# Nanobody design against a SiaC family protein

The target is a SiaC family regulatory phosphoprotein domain-containing protein from Crocinitomicaceae.

Target sequence: MNEFKTDGTPKTPSISGEVENGQISIKGICIPEDARNFFLPFRDWLLEFTEYTSNKINVEVDLEYFNTSTSNILLDVFKHLHRTAQSKEVSITWVYEEDDVDMKEVGEDYQIMVGDIIELKSKSILN

Starting nanobody, numbered sequentially along the chain: EVQLVESGGGLVQTGDSLRLSCAASGSTSSIYRMAWFRQAPGKQRELVARVYVDGNKKYADFAKVRFTISRDTAKQTVYLQMSSLRPEDTAVYYCAVKDVYDYYWGQGTQVTVSS

Modelled complex:
């Protein structure tokens, strides 16, 4: 199956999925007007990839800002990854800037909802 | 690539106001965040305020009341309006910009507040 890649814009993240090493990355800011439509290609790719792959699946989410509609879609993605983790090795890294208490709390809320498959990681505010 | 030029720093007295400016030039169409940081002598660099492409703003606790960040999107310029300045605000103030590719820093502008 093919790699996944969409380039970032000022309002939408870069998303990449590397099939051979199982590395998935969502980085930037996510405030699309139609979050469902923006994420649909990635969701469809992810559903196929999680069936296809025999590798570890590592997902890094490094979003500095996102809207409520994105929040709901991320929850659906994490629930799917949680189900996949029953039969495959899956990790999710939630990246937040070390001074961003709100984003840390969002990650903690996702941990409560979908479990310890999500691990929190701080990064320097200088990066 | 983005180039940043800060201006507006200087020596002021306690209680004065000062406006910092940072002009972004080069490939600026992909900028999604502009911010001000500061570094006092012997301290770590710290966030002051940031503004996103949708106009949403975040402030450090010490800046919430006395400082205002703003952005002129036509000029790709970010401002920091500082009021009721105190000696504790003495620092080098840095402009920082994120675009979809990279993170860019200015050279800094000195603000010195005398008692």
């Amino acid at each position: 199956m093919n790699e996944f890649k969409t380039d970032g814009t000022p309002k939408t993240p870069s998303i990449s999925g590397e099939v051979e090493n199982g590395q998935i990355s969502i980085k930037g800011i996510c405030i699309p007007e139609d979050a469902r439509n923006f994420f649909l290609p990635f969701r469809d790719w992810l559903l196929e990839f999680t069936e296809y792959t025999s590798n570890k699946i590592n997902v890094e989410v490094d979003l500095e800002y996102f809207n409520t509609s994105t929040s709901n879609i991320l929850l659906d993605v994490f629930k799917h990854l949680h189900r996949t983790a029953q039969s495959k090795e899956v990790s999710i890294t939630w990246v937040y800037e070390e001074d961003d208490v709100d984003m840390k709390e969002v990650g903690e809320d996702y941990q409560i909802m979908v479990g310890d498959i999500i691990e929190l990681k701080s990064k320097s505010i200088l990066n | 690539e983005v180039q940043l030029v800060e201006s507006g720093g200087g020596l002021v007295q306690t209680g004065d106001s000062l406006r910092l400016s940072c002009a972004a030039s080069g490939s600026t169409s992909s900028i999604y965040r502009m911010a001000w940081f500061r570094q006092a002598p012997g301290k770590q660099r710290e966030l002051v305020a940031r503004v996103y492409v949708d106009g949403n703003k975040k402030y450090a606790d010490f800046a919430k009341v006395r400082f205002t960040i703003s952005r002129d999107t036509a000029k790709q310029t970010v401002y920091l309006q500082m009021s009721s300045l105190r000696p504790e605000d003495t620092a080098v103030y840095y402009c920082a910009v994120k675009d979809v590719y990279d993170y860019y820093w200015g050279q800094g502008t000195q603000v010195t507040v005398s008692s």

All structures here are computer models, and every binding outcome is a prediction drawn from them, not a measurement.

Round 1. The binder takes two mutations, D to Y at position 54 and K to D at position 58, both in CDR2. D54 rests against target I31 and hydrogen-bonds to target Y65, while K58 forms a salt bridge with target D100. Compared with the starting design, predicted binding is far worse. The variant has no reliable placement on the target. Either the added bulk at 54 or an acid facing target D100 could be responsible. The starting design remains the current lead.

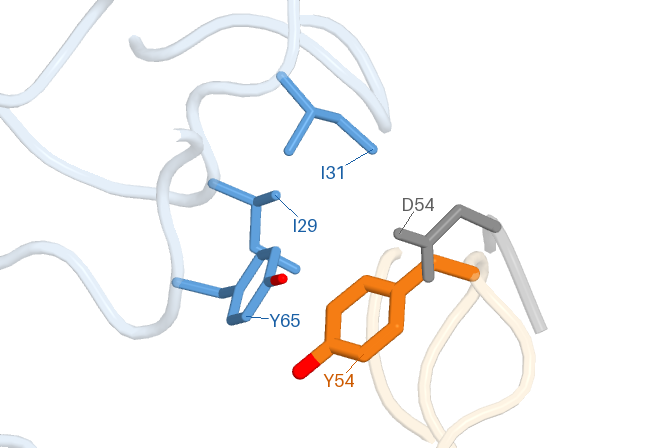
D to Y at position 54 near target I29, I31 and Y65, with the old side chain gray, the new one orange and target residues blue. Throughout, dashed lines are the polar contacts of just the one model drawn; the discussion ignores those that don't recur across predictions.

Round 2. The mutation is Y to V at position 52, where the CDR2 tyrosine lies against target I29 and Y65. Think of it as a predicted upgrade to binding. Valine keeps both contacts, although binder F37 loses target L126, R50 loses its salt bridge with target E97, and D54 loses its hydrogen bond to target Y65. These losses do not explain a gain, but a compact hydrophobic residue may fit the patch more easily. This variant becomes the current lead.

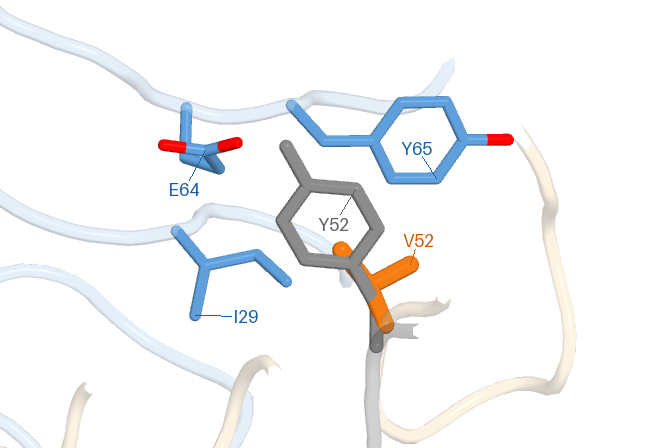
Y to V at position 52, with target I29, E64 and Y65.

Round 3. CDR1 receives Y to K at position 32 and R to K at position 33. Y32 covers target P10, G28, I29 and E64, and R33 forms salt bridges with target E64 and E97. Under these mutations, predicted affinity moves sharply downward. No trustworthy complex emerges. Trading a ring for a charge over a largely nonpolar patch is a plausible cause, though the mutations are not tested separately. Both are dropped.

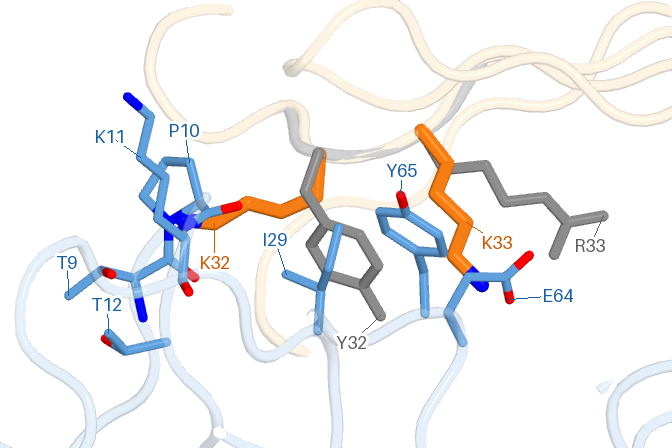
Y to K at position 32 and R to K at position 33, overlaid on the earlier design's pose near target P10, I29, E64 and Y65.

Round 4. This round pairs Y to N at position 32 with R to K at position 50. Y32 sits on the patch around target P10 and I29, and R50, in CDR2, now forms a salt bridge with target E64. With the binder modified this way, its predicted affinity falls steeply. The model cannot settle on a binding position. Asparagine probably covers too little of the patch, but the loss of arginine may also matter. The current lead stands.

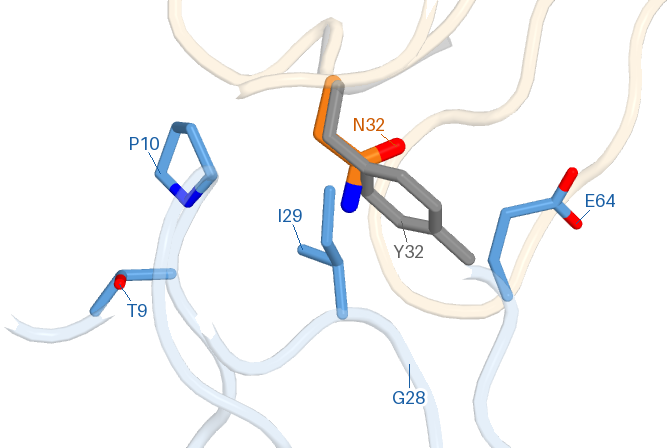
Y to N at position 32, overlaid on the earlier design's pose with target T9, P10, G28, I29 and E64.

Round 5. The mutation is N to H at position 56, a CDR2 residue that both touches and hydrogen-bonds to target Y65. Binding afterward is predicted to be weaker. Histidine stays against Y65 but makes no hydrogen bond, which may carry a cost in this design. N56 is retained.

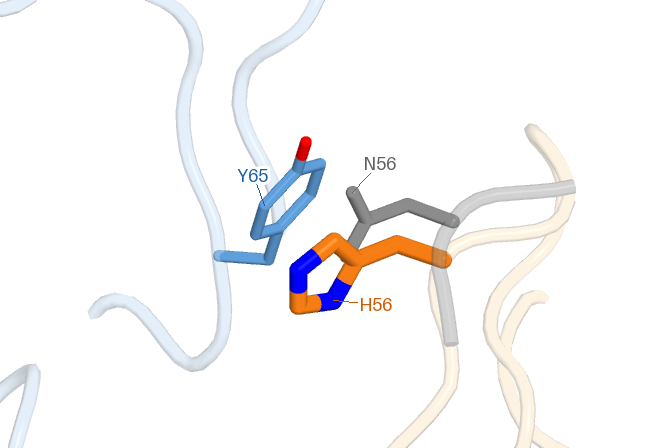
N to H at position 56, beside target Y65.

Round 6. The binder takes I to V at position 31 in CDR1 and D to A at position 54. Its I31 only grazes target P10, while D54 leans on the target's I31. What happens to predicted binding is that it goes down a long way. The docking becomes uncertain, leaving no new contacts to interpret. Position 54 again features in a large loss, which hints that aspartate matters there, though again it is not changed alone. Neither mutation is kept.

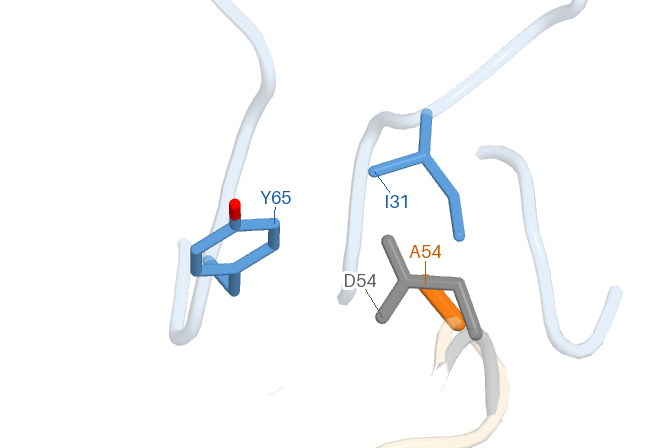
D to A at position 54, with target I31 and Y65.

Round 7. The mutations are Y to F at position 32 and Y to K at position 103. Y32 contacts target P10, G28, I29 and E64. Y103, in CDR3, hydrogen-bonds to the backbone of target I125 and lies along L126 and N127. Against the current lead, the pair is predicted to bind better. F32 keeps the same contacts without a hydroxyl. K103 gives up L126 and N127 but keeps the backbone bond and adds a salt bridge to target E97, while binder R45 gains contact with target I125. The new charge pair is a likely contributor, although this round cannot divide the credit. Both mutations enter the current lead.

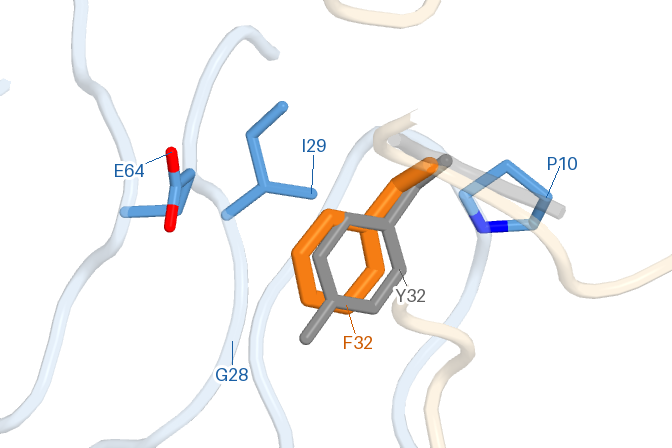
Y to F at position 32, with target P10, G28, I29 and E64.

Round 8. This round combines S to L at position 29 in CDR1 with V to I at position 53 in CDR2. S29 just brushes target P10, and V53 sits against it. The pair amounts to a major downgrade in predicted binding. No dependable binding arrangement is found. Both side chains grow, so crowding around P10 is a reasonable guess. The current lead is unchanged.

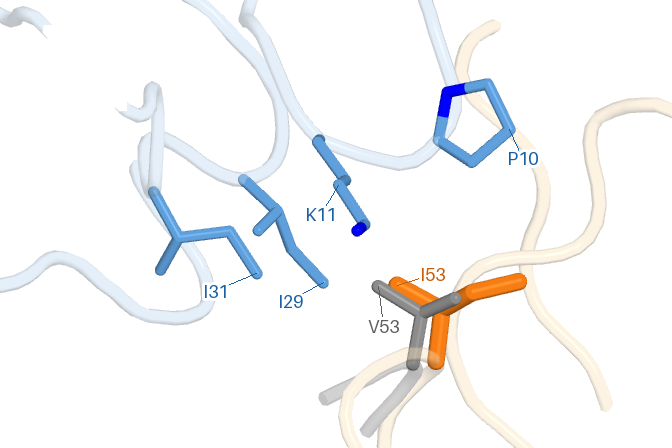
V to I at position 53, with target P10, K11, I29 and I31.

Round 9. N to H at position 56 returns, now on the lead carrying F32 and K103. N56 still touches and hydrogen-bonds to target Y65. Under this mutation, predicted affinity hardly moves. Histidine again keeps the contact and loses the hydrogen bond, so the contacts do not explain the difference from round 5. The bond's value may depend on the rest of the binder. N56 stays.

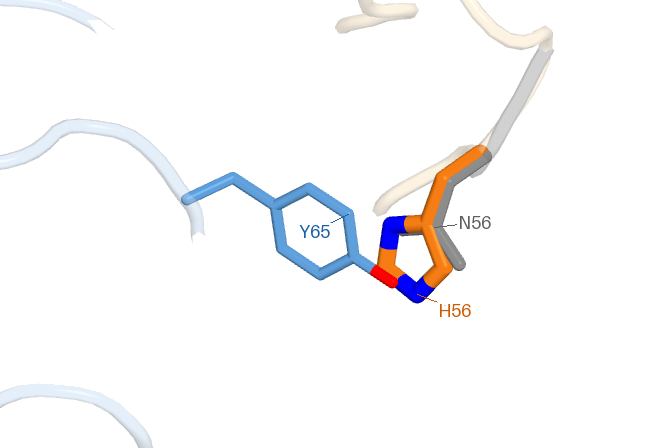
N to H at position 56 in the F32 and K103 design, beside target Y65.

Round 10. The binder takes R to M at position 33 together with N to H at position 56. R33 lies against target E64 and forms salt bridges with E64 and E97, and N56 bonds to target Y65. Through these mutations, predicted affinity holds about steady. M33 keeps only the nonpolar contact with E64, and H56 touches Y65 without a hydrogen bond. Since H56 alone is neutral on this lead, the R33 salt bridges appear dispensable, perhaps because other basic binder residues reach the same acids. The current lead stands.

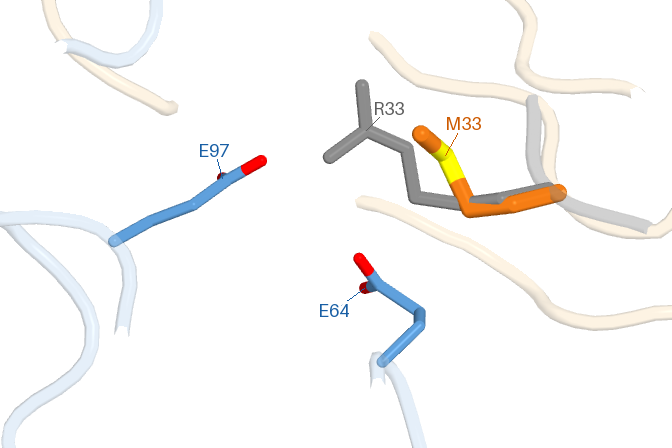
R to M at position 33, with target E64 and E97.

Round 11. The mutation is N to Y at position 56, replacing the amide that hydrogen-bonds to target Y65. Binding afterward is predicted to be much weaker. Y56 touches Y65 and hydrogen-bonds to target D102 instead. Binder R50 gains salt bridges with target E97 and D100, and binder L47 swaps a backbone hydrogen bond to target D99 for a packing contact. Binder R33 and R45 stop resting against target E64 and I125, respectively. A ring larger than histidine's may shift the interface in a way the new bonds cannot offset. The mutation is dropped.

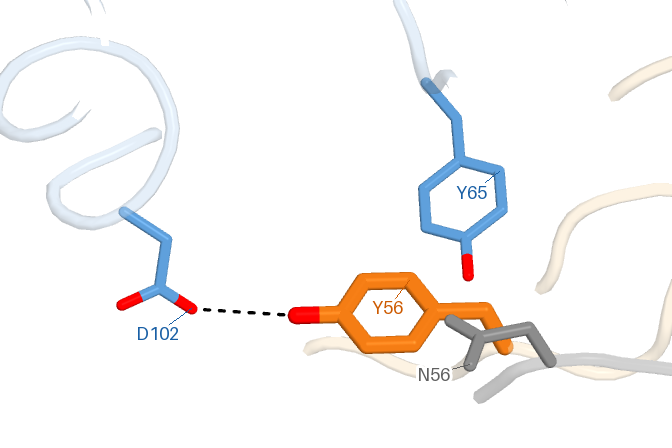
N to Y at position 56, with target Y65 and D102.

Round 12. The mutations are R to K at position 50 and K to H at position 98. R50 pairs with target E64, and K98, in CDR3, pairs with target E64 and E97 while sitting near the like-charged target K123. Predicted binding goes down sharply. K50 pairs with target D100 instead, H98 makes only a hydrogen bond to E64, and binder L47 loses its backbone bond to target D99. Withdrawing so much positive charge from E64 and E97 is a likely cause, though neither mutation can be singled out. Both are discarded.

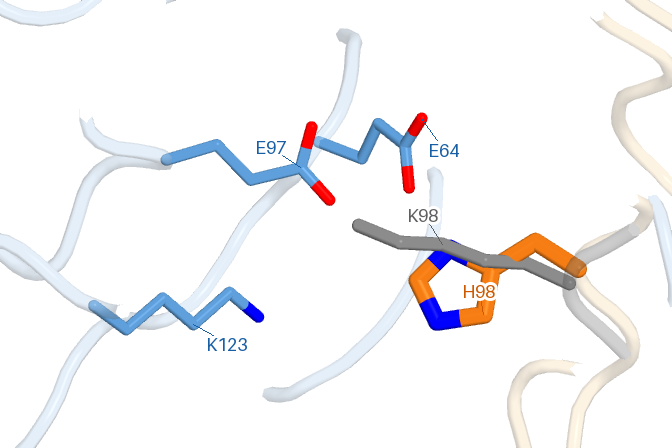
K to H at position 98, with target E64, E97 and K123.

Round 13. The mutation is D to E at position 54, where the aspartate rests against target I31. Relative to the current lead, the prediction is far worse. Glutamate keeps both the charge and the contact, so the contacts offer no explanation. Together with rounds 1 and 6, this suggests that aspartate's particular size and shape matter, possibly for the CDR2 turn. D54 stays.

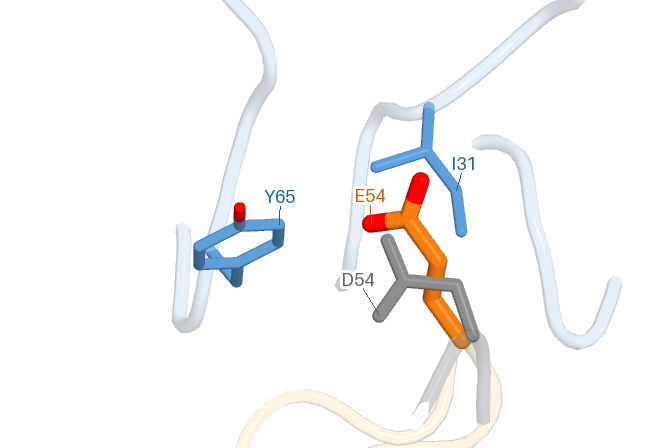
D to E at position 54, with target I31 and Y65.

Round 14. CDR3 receives K to R at position 98 and K to Y at position 103. K98 forms salt bridges with target E64 and E97, and K103 pairs with E97 and bonds to the target I125 backbone. Think of this combination as a predicted downgrade. R98 keeps its salt bridges, adds target D62 and remains near target K123. Y103 hydrogen-bonds to target E97 and K123, and both it and binder W105 touch I125. The added contacts may not make up for the lost salt bridge and backbone bond at 103, although R98 could share responsibility. Both lysines are retained.

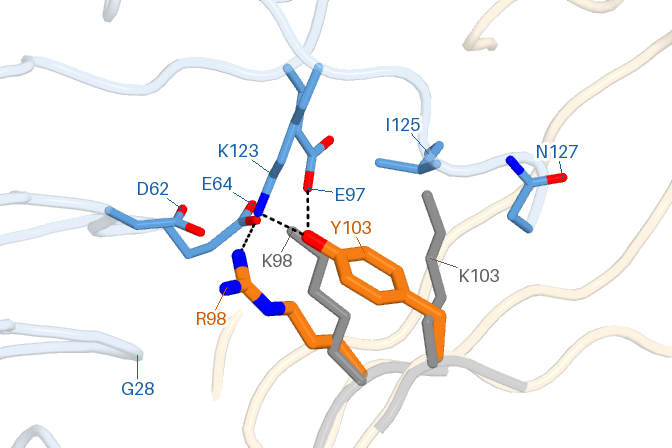
K to R at position 98 and K to Y at position 103, near target D62, E64, E97, K123 and I125.

Round 15. The mutation is K to P at position 103, replacing the residue that links target E97 and the I125 backbone. Under it, predicted affinity moves downward. Proline touches only target N127. It has neither a charge nor a hydrogen-bond donor, which probably accounts for the loss. The current lead keeps K103.

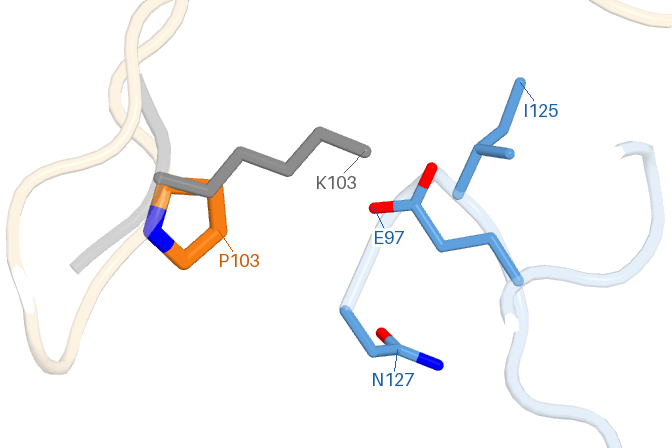
K to P at position 103, with target E97, I125 and N127.

Round 16. The mutation is F to H at position 32, whose ring covers target P10, G28, I29 and E64. With this modification, the binder's predicted affinity falls. Histidine keeps P10, G28 and I29 but loses E64. Binder R50 also loses its salt bridge to E64, L47 loses its backbone bond to target D99, and V100 trades target T9 for S14. As the lysine and asparagine variants hint, this patch seems to prefer a large, hydrophobic ring. F32 stays.

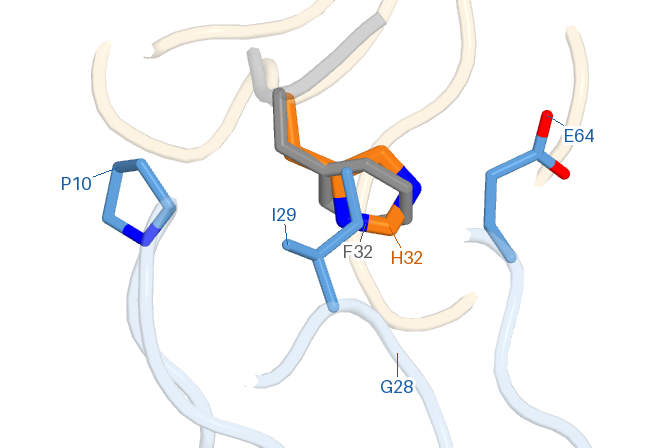
F to H at position 32, with target P10, G28, I29 and E64.

Round 17. The binder takes R to M at position 33 and D to S at position 99. R33 forms salt bridges with target E64 and E97, while the binder's D99, in CDR3, has no lasting target contact. Binding afterward is predicted to be stronger. M33 rests on E64, and S99 still makes no consistent contact. Binder D54 regains its hydrogen bond to target Y65, and K98 settles against E64. Lost are the binder's R50 bridge to target E64, L47 bond to target D99 and V52 contact with target I29. Because M33 looks neutral in round 10, removing an acid near an acidic surface may be what helps, but S99 is never tested alone. This variant becomes the current lead.

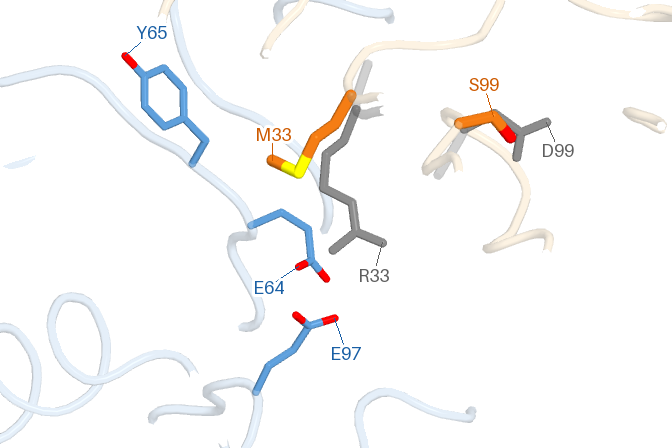
R to M at position 33 and D to S at position 99, with target E64, Y65 and E97.

Round 18. The mutation is K to Y at position 103, where lysine still pairs with target E97 and bonds to the I125 backbone. Predicted binding goes down. Y103 hydrogen-bonds to target E64 and E97 but has neither the salt bridge nor the backbone bond, and binder W105 loses target L126. With the mutation isolated, the result supports a preference for positive charge here, consistent with rounds 7, 14 and 15. K103 is retained.

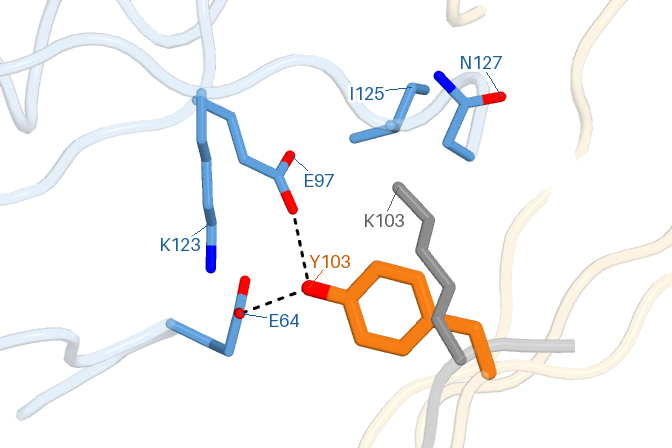
K to Y at position 103, with target E64, E97, K123, I125 and N127.

The best design overall is the lead from round 17, which differs from the start by F32, M33, V52, S99 and K103. Its interface is modeled with confidence, and it is predicted to bind far better than the starting nanobody.

Final sequence: EVQLVESGGGLVQTGDSLRLSCAASGSTSSIFMMAWFRQAPGKQRELVARVVVDGNKKYADFAKVRFTISRDTAKQTVYLQMSSLRPEDTAVYYCAVKSVYDKYWGQGTQVTVSS

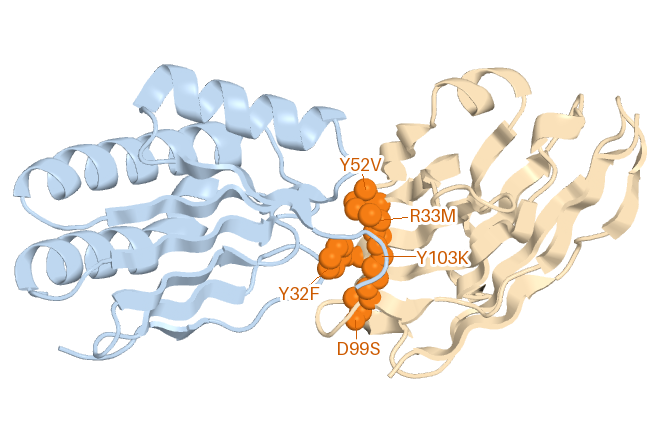
The whole final complex, with the target pale blue, the binder pale orange and side chains that differ from the start as orange spheres.

For this target, the predictions favor well-placed positive charge beside closely fitted hydrophobic contacts. Binder K98 and K103 serve the acidic site at target E64 and E97, and K58 meets target D100 and D102. Not every salt bridge is needed, since methionine serves at 33. The patch at target P10, G28 and I29 favors a hydrophobic aromatic ring at 32, with binder V100 alongside on target G8, T9 and P10. Around target Y65 and I31, the preferred residues are compact: valine at 52, aspartate at 54 and asparagine at 56, where histidine is at best neutral. Framework F37, R45 and W105 hold target I125 and L126, though they are never varied.

The predictions argue against histidine at 32, glutamate at 54, tyrosine at 56, and tyrosine or proline at 103. Evidence from paired mutations alone also cautions against lysine or asparagine at 32, other replacements at 54, added bulk at 29 and 53, an acid at 58, and replacing R50 or K98. Extra contacts do not by themselves mean stronger predicted binding.